Designing a minibinder against thioredoxin

Our target was thioredoxin from Conidiobolus coronatus, a small redox protein.

Target sequence: MIHEVTSEKEFNQTLQENETVIYDFSAEWCGPCRYIEPVVMELSEAYTDVKVYKLDVDKVSSVAESQRIRAMPTLKLYKNGQPVHEVIGPDQKAIENLFHN

The site surrounded its Trp-Cys-Gly-Pro-Cys motif, taking in the start of a helix and neighbouring loops. Facing it was a helical minibinder of 83 residues.

Starting binder: MNEEIREYFERVQPEVDKLSSRAQLVLNSFAKFVEVAIKKNDKQLLKDYVKSQKKTVKGYLSKDDYKIVARIMEEAKDIVVAQ

This is the structural model for those sequences.
Amino acid sequence: MIHEVTSEKEFNQTLQENETVIYDFSAEWCGPCRYIEPVVMELSEAYTDVKVYKLDVDKVSSVAESQRIRAMPTLKLYKNGQPVHEVIGPDQKAIENLFHN
Amino acid sequence: MNEEIREYFERVQPEVDKLSSRAQLVLNSFAKFVEVAIKKNDKQLLKDYVKSQKKTVKGYLSKDDYKIVARIMEEAKDIVVAQ
Repeated sequence: MIHEVTSEKEFNQTLQENETVIYDFSAEWCGPCRYIEPVVMELSEAYTDVKVYKLDVDKVSSVAESQRIRAMPTLKLYKNGQPVHEVIGPDQKAIENLFHN
Repeated sequence: MNEEIREYFERVQPEVDKLSSRAQLVLNSFAKFVEVAIKKNDKQLLKDYVKSQKKTVKGYLSKDDYKIVARIMEEAKDIVVAQ
């Protein structure tokens, strides 16, 4: 299961502790987030060297603001704490390609 | 995204810009879903999404914001379905 990050401190810690991280930014009201959820879970299990976390933009709005989340789902790839790629919207093929980077 | 739905979203953007941050996120996220539905050529997916998403977001928006959000989702859906 994908671990939900519930604070800005935890968000920063995950980026410091792990070389390759993907964040799934979502909200409870986000129907498209549910649409891609099975694909993200399957990919997280297949790519074990990629740490996958989720974050609710209503619960941790400071992170949503600092990461400039403007639509959901947004998946962001971080390498060594720096954002390097993102997918905005529920495009399953683009999300799969994100894991290959 | 076909030209008609793109022009529609451009036309409503000034109205969207006046909404709360959450309402703007709802509509921006909806627009991305419309792109997926068009790519899949799946009109029923969009119809089902609008029906369920209107129910889901109602409790998360003010009355005034919800009226605008719901209208835009329905109008966008009608444009795509009519294609």

The binder's second and third helices met the target's Trp29 and Pro32 and its stretches from Arg70 to Met72 and Ile88 to Asp91. All structures and binding changes here were computed, and none was measured. Each mutant was built on, and compared with, the best design so far, which we call the reference. Mutations always refer to the binder.

1. Val36→Arg, applied to the starting design, yielded a looser predicted binder. Like valine, arginine lay against the target's Pro90, but it gained no new partner, and the binder's Lys40 lost its hydrogen bond to target Tyr35. A long, charged side chain may have suited the nonpolar proline ring less well.

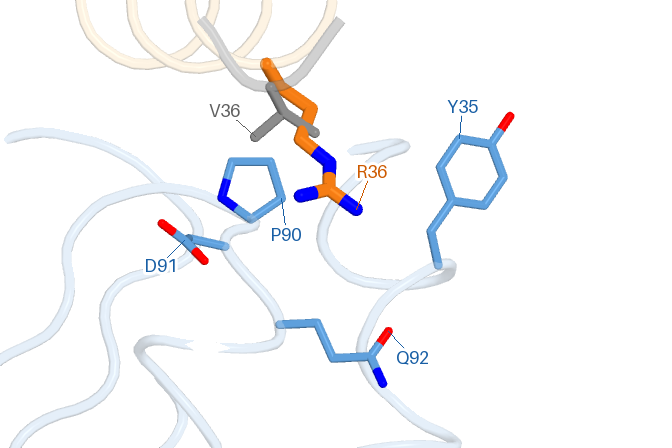
Val36→Arg near target Tyr35, Pro90 and Asp91, with the old side chain gray, the new one orange and target residues blue. Only one of the repeated predictions is pictured each time, with dashes for its possible hydrogen bonds; the text goes by what most predictions agree on, which may be fewer bonds.

2. Incorporating Tyr60→Ile left predicted affinity about the same, and the reference stood. Isoleucine kept tyrosine's contact with target Trp29 but could not hydrogen-bond to target Glu28. The bond from binder Lys40 to target Tyr35 also disappeared, suggesting that neither hydrogen bond contributed much.

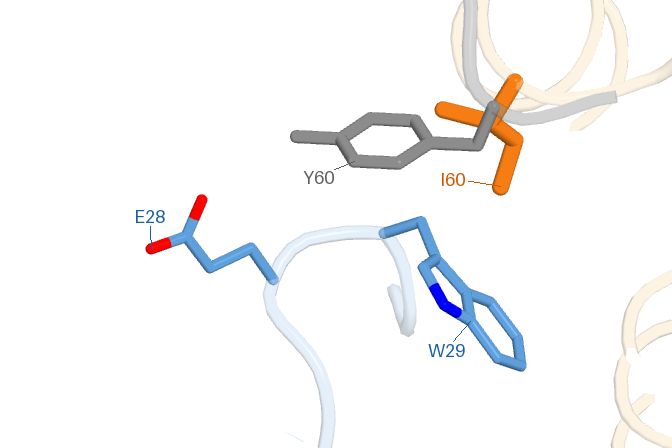
Tyr60→Ile beside target Glu28 and Trp29.

3. Think of Arg22→Met, Lys39→Arg and Leu45→Tyr as a large downgrade to predicted binding. Arg22 had rested on target Trp29 and paired with target Asp58, Lys39 had paired with target Asp91, and Leu45 had lacked a steady partner. Methionine cannot form a salt bridge, which may have mattered, but the mutant could not be placed reliably on the target.

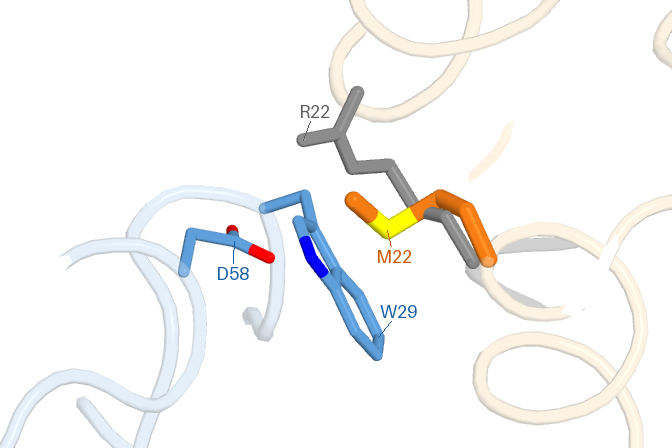
Arg22→Met with target Trp29 and Asp58.

4. Introducing Leu25→Ile, Ser29→Gly and Thr56→Ile lowered predicted affinity sharply. Leu25 had touched the target's Trp29, Arg70 and Met72, Ser29 had hydrogen-bonded to that methionine's backbone, and Thr56 had leaned on the tryptophan. No dependable binding arrangement emerged. Glycine lacks a hydroxyl and tends to weaken helices, so it was one plausible culprit.

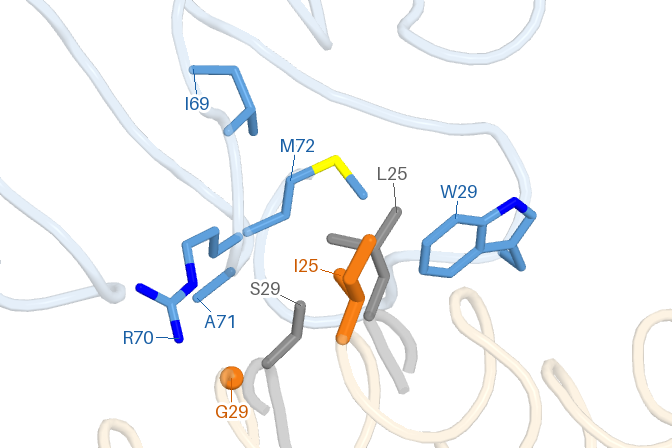
Leu25→Ile and Ser29→Gly near target Trp29, Arg70 and Met72.

5. Leu25→Met, Val26→Phe and Phe33→Met together yielded a looser predicted binder. Positions 25 and 26 kept their partners. Phe33 had spanned the target's Pro32 and Pro90, whereas methionine reached only the first. Aromatic rings stack well on prolines, so that loss may have contributed.

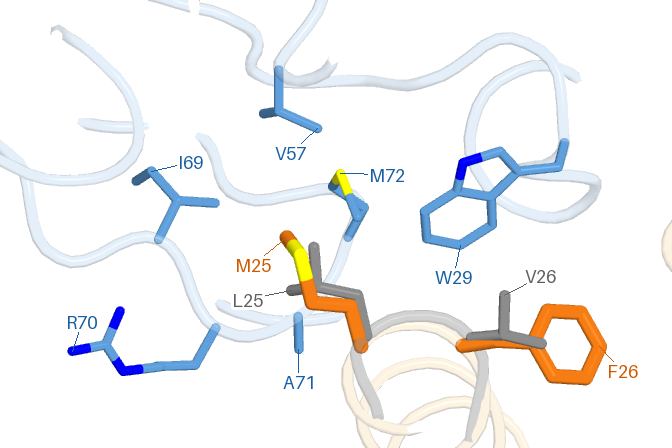
Leu25→Met and Val26→Phe near target Trp29, Arg70 and Met72.

6. Incorporating Lys32→Glu, Glu35→Asp and Asp48→Asn boosted predicted affinity, and this mutant became the reference. Glutamate lay against target Ile88 and Gly89 just as lysine had, while positions 35 and 48 had no steady target contact before or after. The contacts did not explain the gain, although the altered charges may have helped.

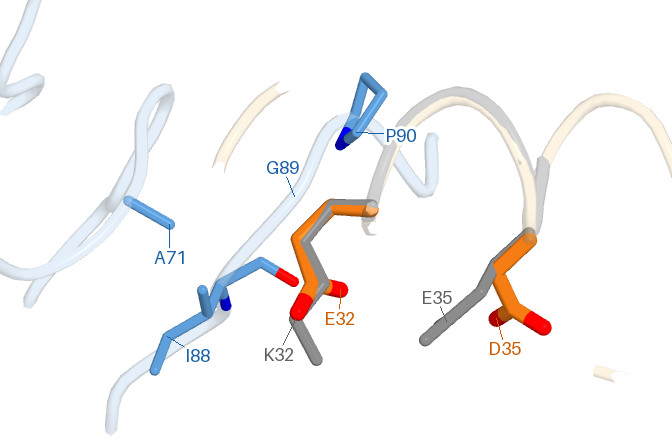
Lys32→Glu and Glu35→Asp near target Ile88, Gly89 and Pro90.

7. Think of Asn28→Gln, Glu32→Ser and Tyr60→Thr as a steep downgrade to modelled binding, with no trustworthy complex to inspect. Asn28 had hydrogen-bonded to the backbone of target Arg70, Glu32 had covered target Ile88 and Gly89, and Tyr60 had met target Glu28 and Trp29. Perhaps glutamine was too long for that backbone bond, or the smaller replacements left gaps.

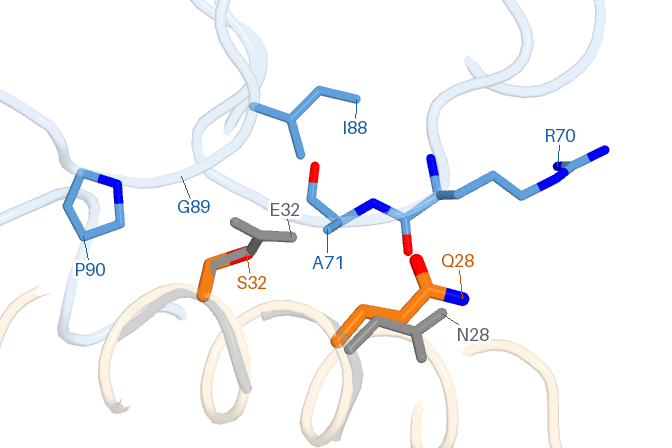
Glu32→Ser and Asn28→Gln, laid onto the earlier design's pose, near target Arg70, Ala71, Ile88 and Gly89.

8. Introducing Asn28→Asp, Glu32→Leu and Leu45→Phe lowered predicted affinity. Aspartate lost asparagine's backbone bond and only grazed target Arg70 and Ala71. Leucine preserved the contacts at position 32, and position 45 gave up a faint touch on target Tyr35. Unlike asparagine, a charged aspartate cannot donate a hydrogen bond, which may account for part of the decline.

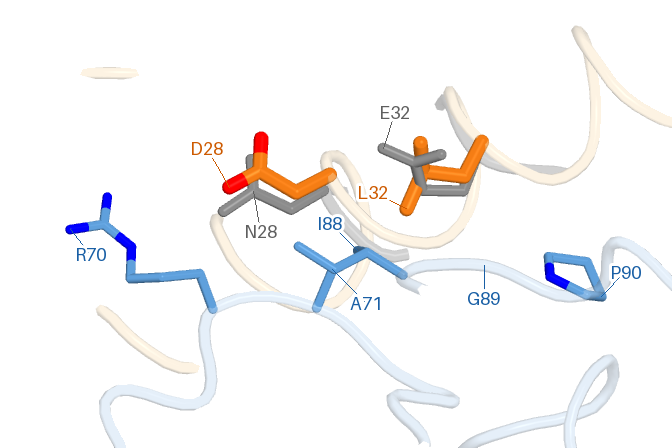
Glu32→Leu and Asn28→Asp near target Arg70, Ala71, Ile88 and Gly89.

9. Arg22→Glu, Ser29→Pro and Glu32→Asn, applied to the reference, yielded a far looser predicted binder whose placement was uncertain. Glutamate put a negative charge where arginine had paired with target Asp58. Proline, a helix breaker, removed the hydroxyl that had bonded to target Met72, and asparagine shortened the side chain over target Ile88. Any of these could have hurt.

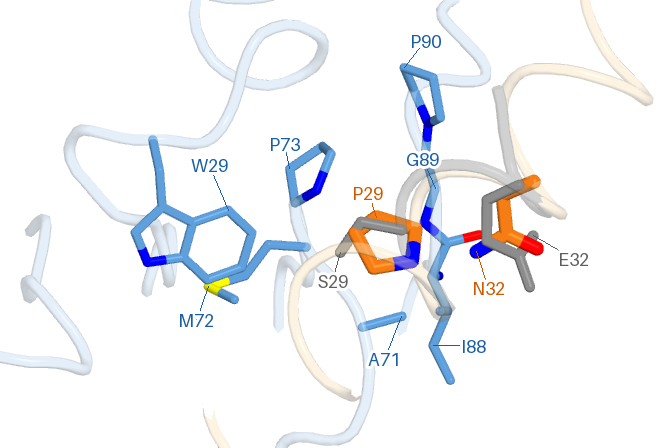
Ser29→Pro and Glu32→Asn, laid onto the earlier design's pose, near target Met72, Ile88 and Gly89.

10. Incorporating Ile5→Glu, Met73→Phe and Asp78→Glu boosted predicted affinity, and all three were carried into a new reference. They sat in the binder's first and fourth helices, without steady target contact before or after. Any benefit was presumably indirect, perhaps through the way the helices fitted together.

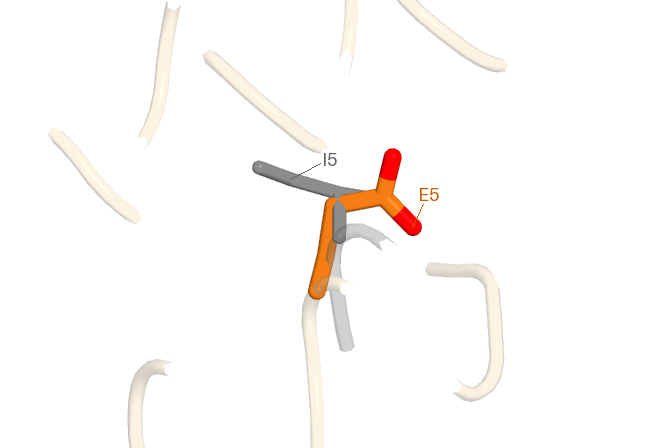
Ile5→Glu, with no target residue close enough to be drawn.

11. Think of Leu25→Tyr, Phe33→Val and Tyr49→Lys as a major downgrade to predicted binding. Tyrosine kept leucine's partners and added a hydrogen bond to the backbone of target Ile69. But valine fell short of target Pro90, lysine left target Pro32 and merely brushed target Tyr35, and binder Gln53 lost its bond to target Trp29's backbone. The new bond apparently could not offset these losses.

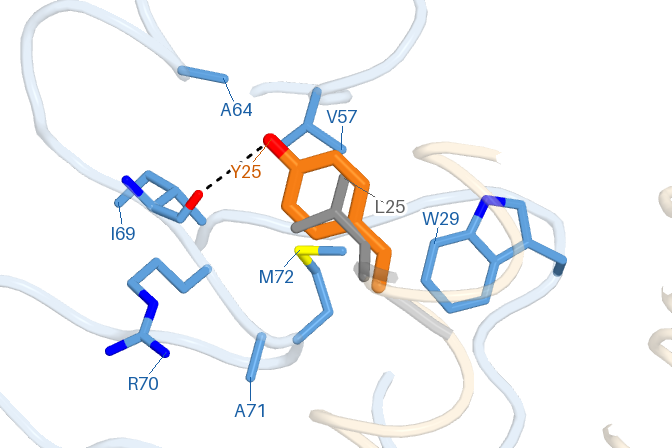
Leu25→Tyr among target Trp29, Ile69, Arg70 and Met72.

12. Introducing Glu32→Met alone lowered predicted affinity. Methionine held on to target Ile88 but lost glutamate's contact with target Gly89. Either that contact or the negative charge may have been useful, and a greasier side chain was no substitute.

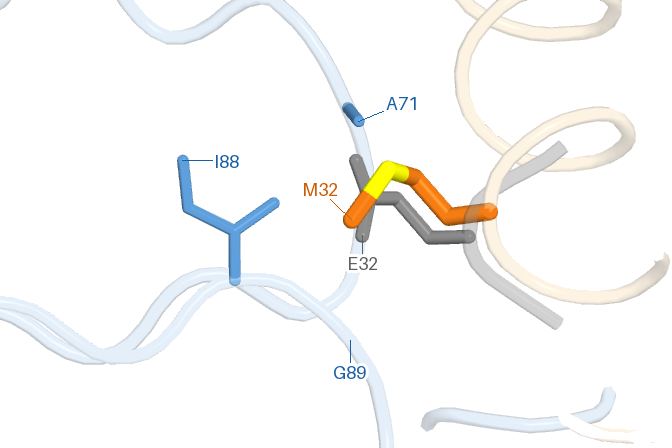
Glu32→Met beside target Ile88 and Gly89.

13. Val26→Phe, Val57→Leu and Tyr60→His yielded a much looser predicted binder. Position 26 stayed on target Trp29, but position 57 lost its slight touch there, and histidine kept neither that tryptophan nor target Glu28. Binder Arg22 also came off the tryptophan. The bulkier residues may have disturbed the fit around its ring.

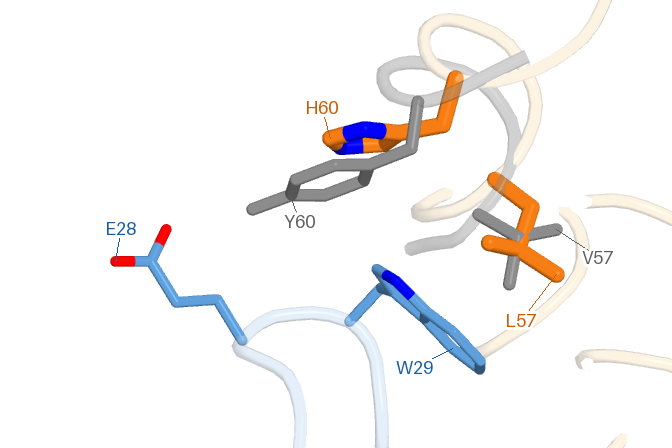
Tyr60→His and Val57→Leu near target Glu28 and Trp29.

14. Incorporating Tyr49→Met greatly boosted predicted affinity, making this the reference. Tyrosine had rested on target Pro32, while methionine reached target Gly31 too. Binder Phe33 and Leu45 now lay against target Tyr35, and binder Val36 against target Asp91, though binder Tyr60 stopped packing against target Glu28. A slim, flexible, nonpolar side chain seemed to let the surfaces settle together.

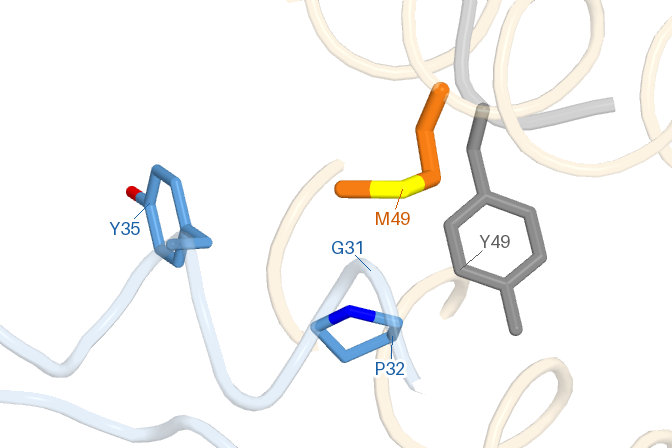
Tyr49→Met against target Gly31, Pro32 and Tyr35.

15. Think of Arg22→Val, Glu32→Gln and Phe33→Trp as a severe downgrade to modelled binding. Valine gave up the salt bridge to target Asp58, and glutamine lost target Gly89. Tryptophan gained the target's Trp29, Cys30 and a backbone bond to Met72, but left its Tyr35. Binder Leu45 also left that tyrosine, and binder Met49 left target Gly31. The larger ring may have unsettled its neighbours, though the lost charges were suspects too.

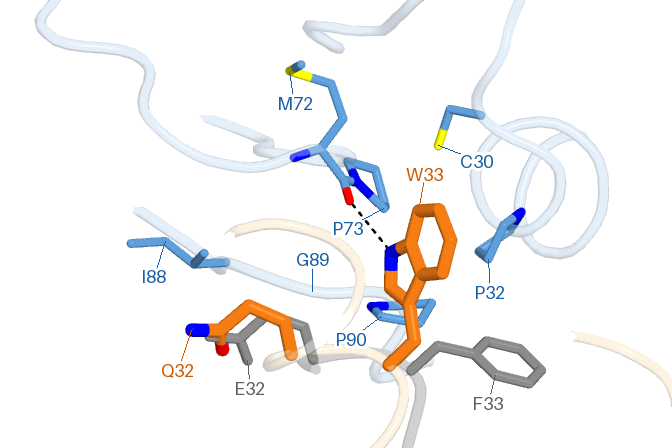
Phe33→Trp and Glu32→Gln near target Cys30, Pro32, Met72, Ile88 and Pro90.

16. Introducing Arg22→Lys, Phe33→Ala and Tyr60→Asn lowered predicted affinity markedly. Lysine preserved arginine's contacts, including the salt bridge. Alanine still touched both target prolines but lost target Tyr35, and asparagine lost the bond to target Glu28. Binder Met49 slipped off target Gly31, and binder Gln53 lost its bond to target Trp29. Removing two aromatic rings probably left the interface underfilled.

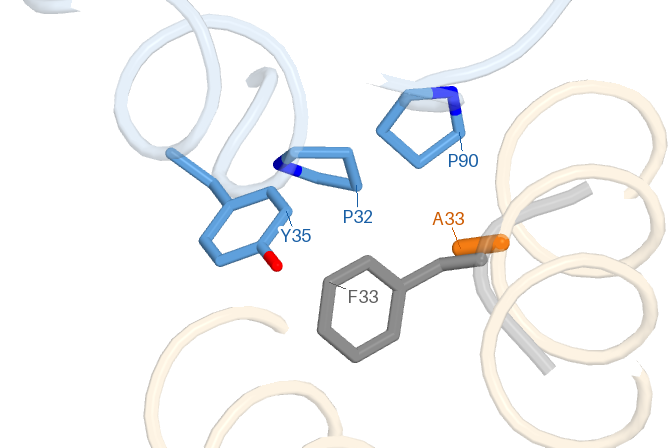
Phe33→Ala with target Pro32, Tyr35 and Pro90.

17. Phe33→Asp, Val57→Leu and Tyr60→Arg, applied together, yielded a far looser predicted binder. Leucine settled on target Trp29, while arginine left it and formed a salt bridge with target Glu28. Aspartate retained only target Pro32, and binder Lys39 lost its salt bridge to target Asp91. Placing a charge on the nonpolar proline patch was probably costly.

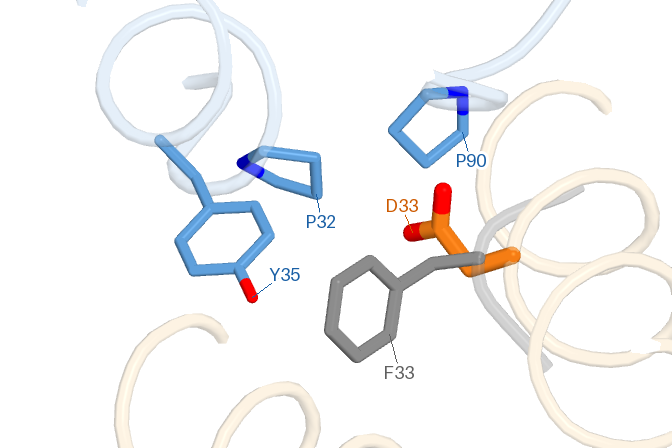
Phe33→Asp with target Pro32, Tyr35 and Pro90.

18. Incorporating Leu25→Val, Val26→Trp and Gln53→His reduced predicted affinity substantially. Positions 25 and 26 kept their partners despite the changes in size. Histidine lay against target Cys30 and Pro32, but lacked glutamine's hydrogen bonds to the backbone of target Trp29 and Gly31. Its ring may have been unable to match the reach of the flexible amide.

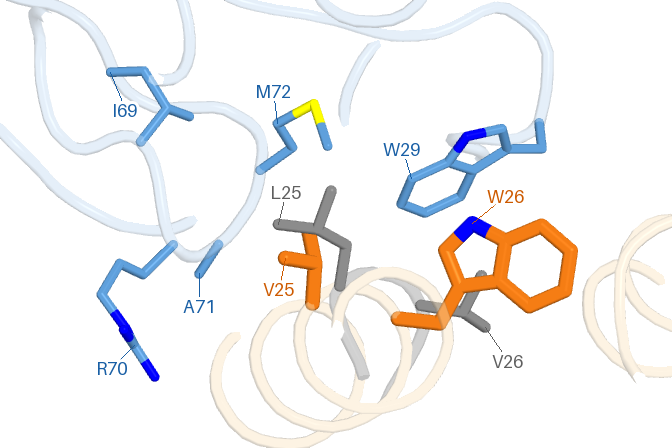
Leu25→Val and Val26→Trp near target Trp29, Arg70 and Met72.

19. Think of Met49→Phe as a large downgrade to predicted binding. Phenylalanine touched target Gly31 and Pro32, as methionine had, and binder Tyr60 regained its packing against target Glu28, so the contacts alone did not explain the drop. Since tyrosine had also done worse than methionine, a rigid ring probably fitted this spot poorly.

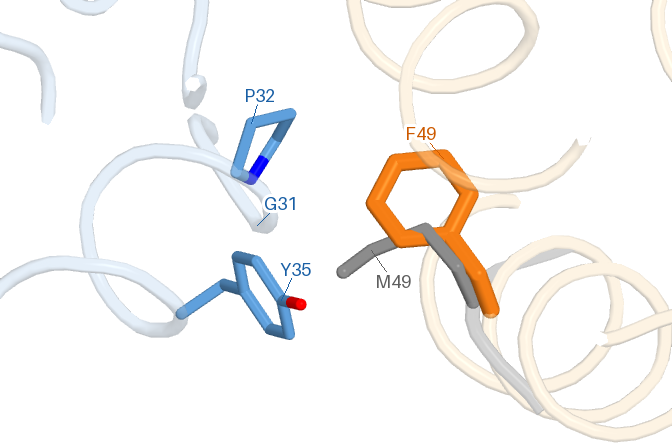
Met49→Phe against target Gly31, Pro32 and Tyr35.

The best design was mutant 14, which carried Ile5→Glu, Lys32→Glu, Glu35→Asp, Asp48→Asn, Tyr49→Met, Met73→Phe and Asp78→Glu. It was predicted to bind far better than the starting design, with a confidently modelled interface.

Final binder: MNEEEREYFERVQPEVDKLSSRAQLVLNSFAEFVDVAIKKNDKQLLKNMVKSQKKTVKGYLSKDDYKIVARIFEEAKEIVVAQ

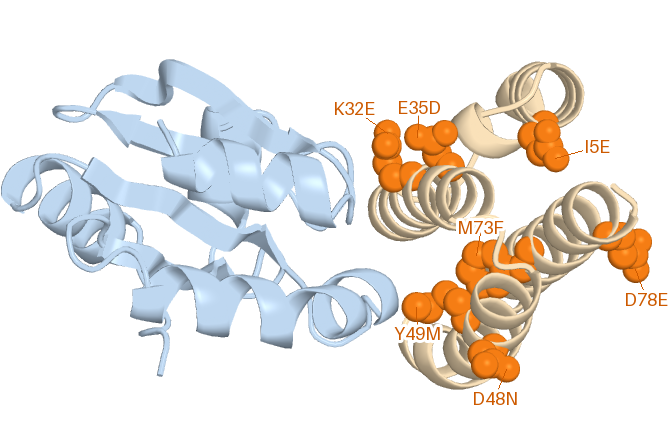
The final complex, with the target pale blue, the binder pale orange and the side chains that differ from the start as orange spheres.

So what did this target want? The predictions most clearly favored methionine at binder position 49, slim and nonpolar against target Gly31 and Pro32, over an aromatic ring. Single mutations also supported glutamate over methionine at 32, beside target Ile88 and Gly89, and valine over arginine at 36, on target Pro90. Position 60 tolerated isoleucine, which kept the contact with target Trp29.

The other preferences were less certain, because those mutations came in groups. The favored designs surrounded target Trp29 with the binder's Arg22, Leu25, Val26, Thr56 and Tyr60, and laid binder Phe33 across the target's Pro32, Tyr35 and Pro90. They used polar side chains, the binder's Asn28, Ser29 and Gln53, to hydrogen-bond to the target's backbone. They also kept positive charges at binder positions 22 and 39, opposite target Asp58 and Asp91.

The predictions argued against shrinking, enlarging or charging binder Phe33, adding bulk at 26, putting glycine or proline at 29, and giving up the backbone bonds. They favored a close fit around the target's tryptophan and prolines, and a new hydrogen bond or salt bridge did not rescue the mutants that lost part of it.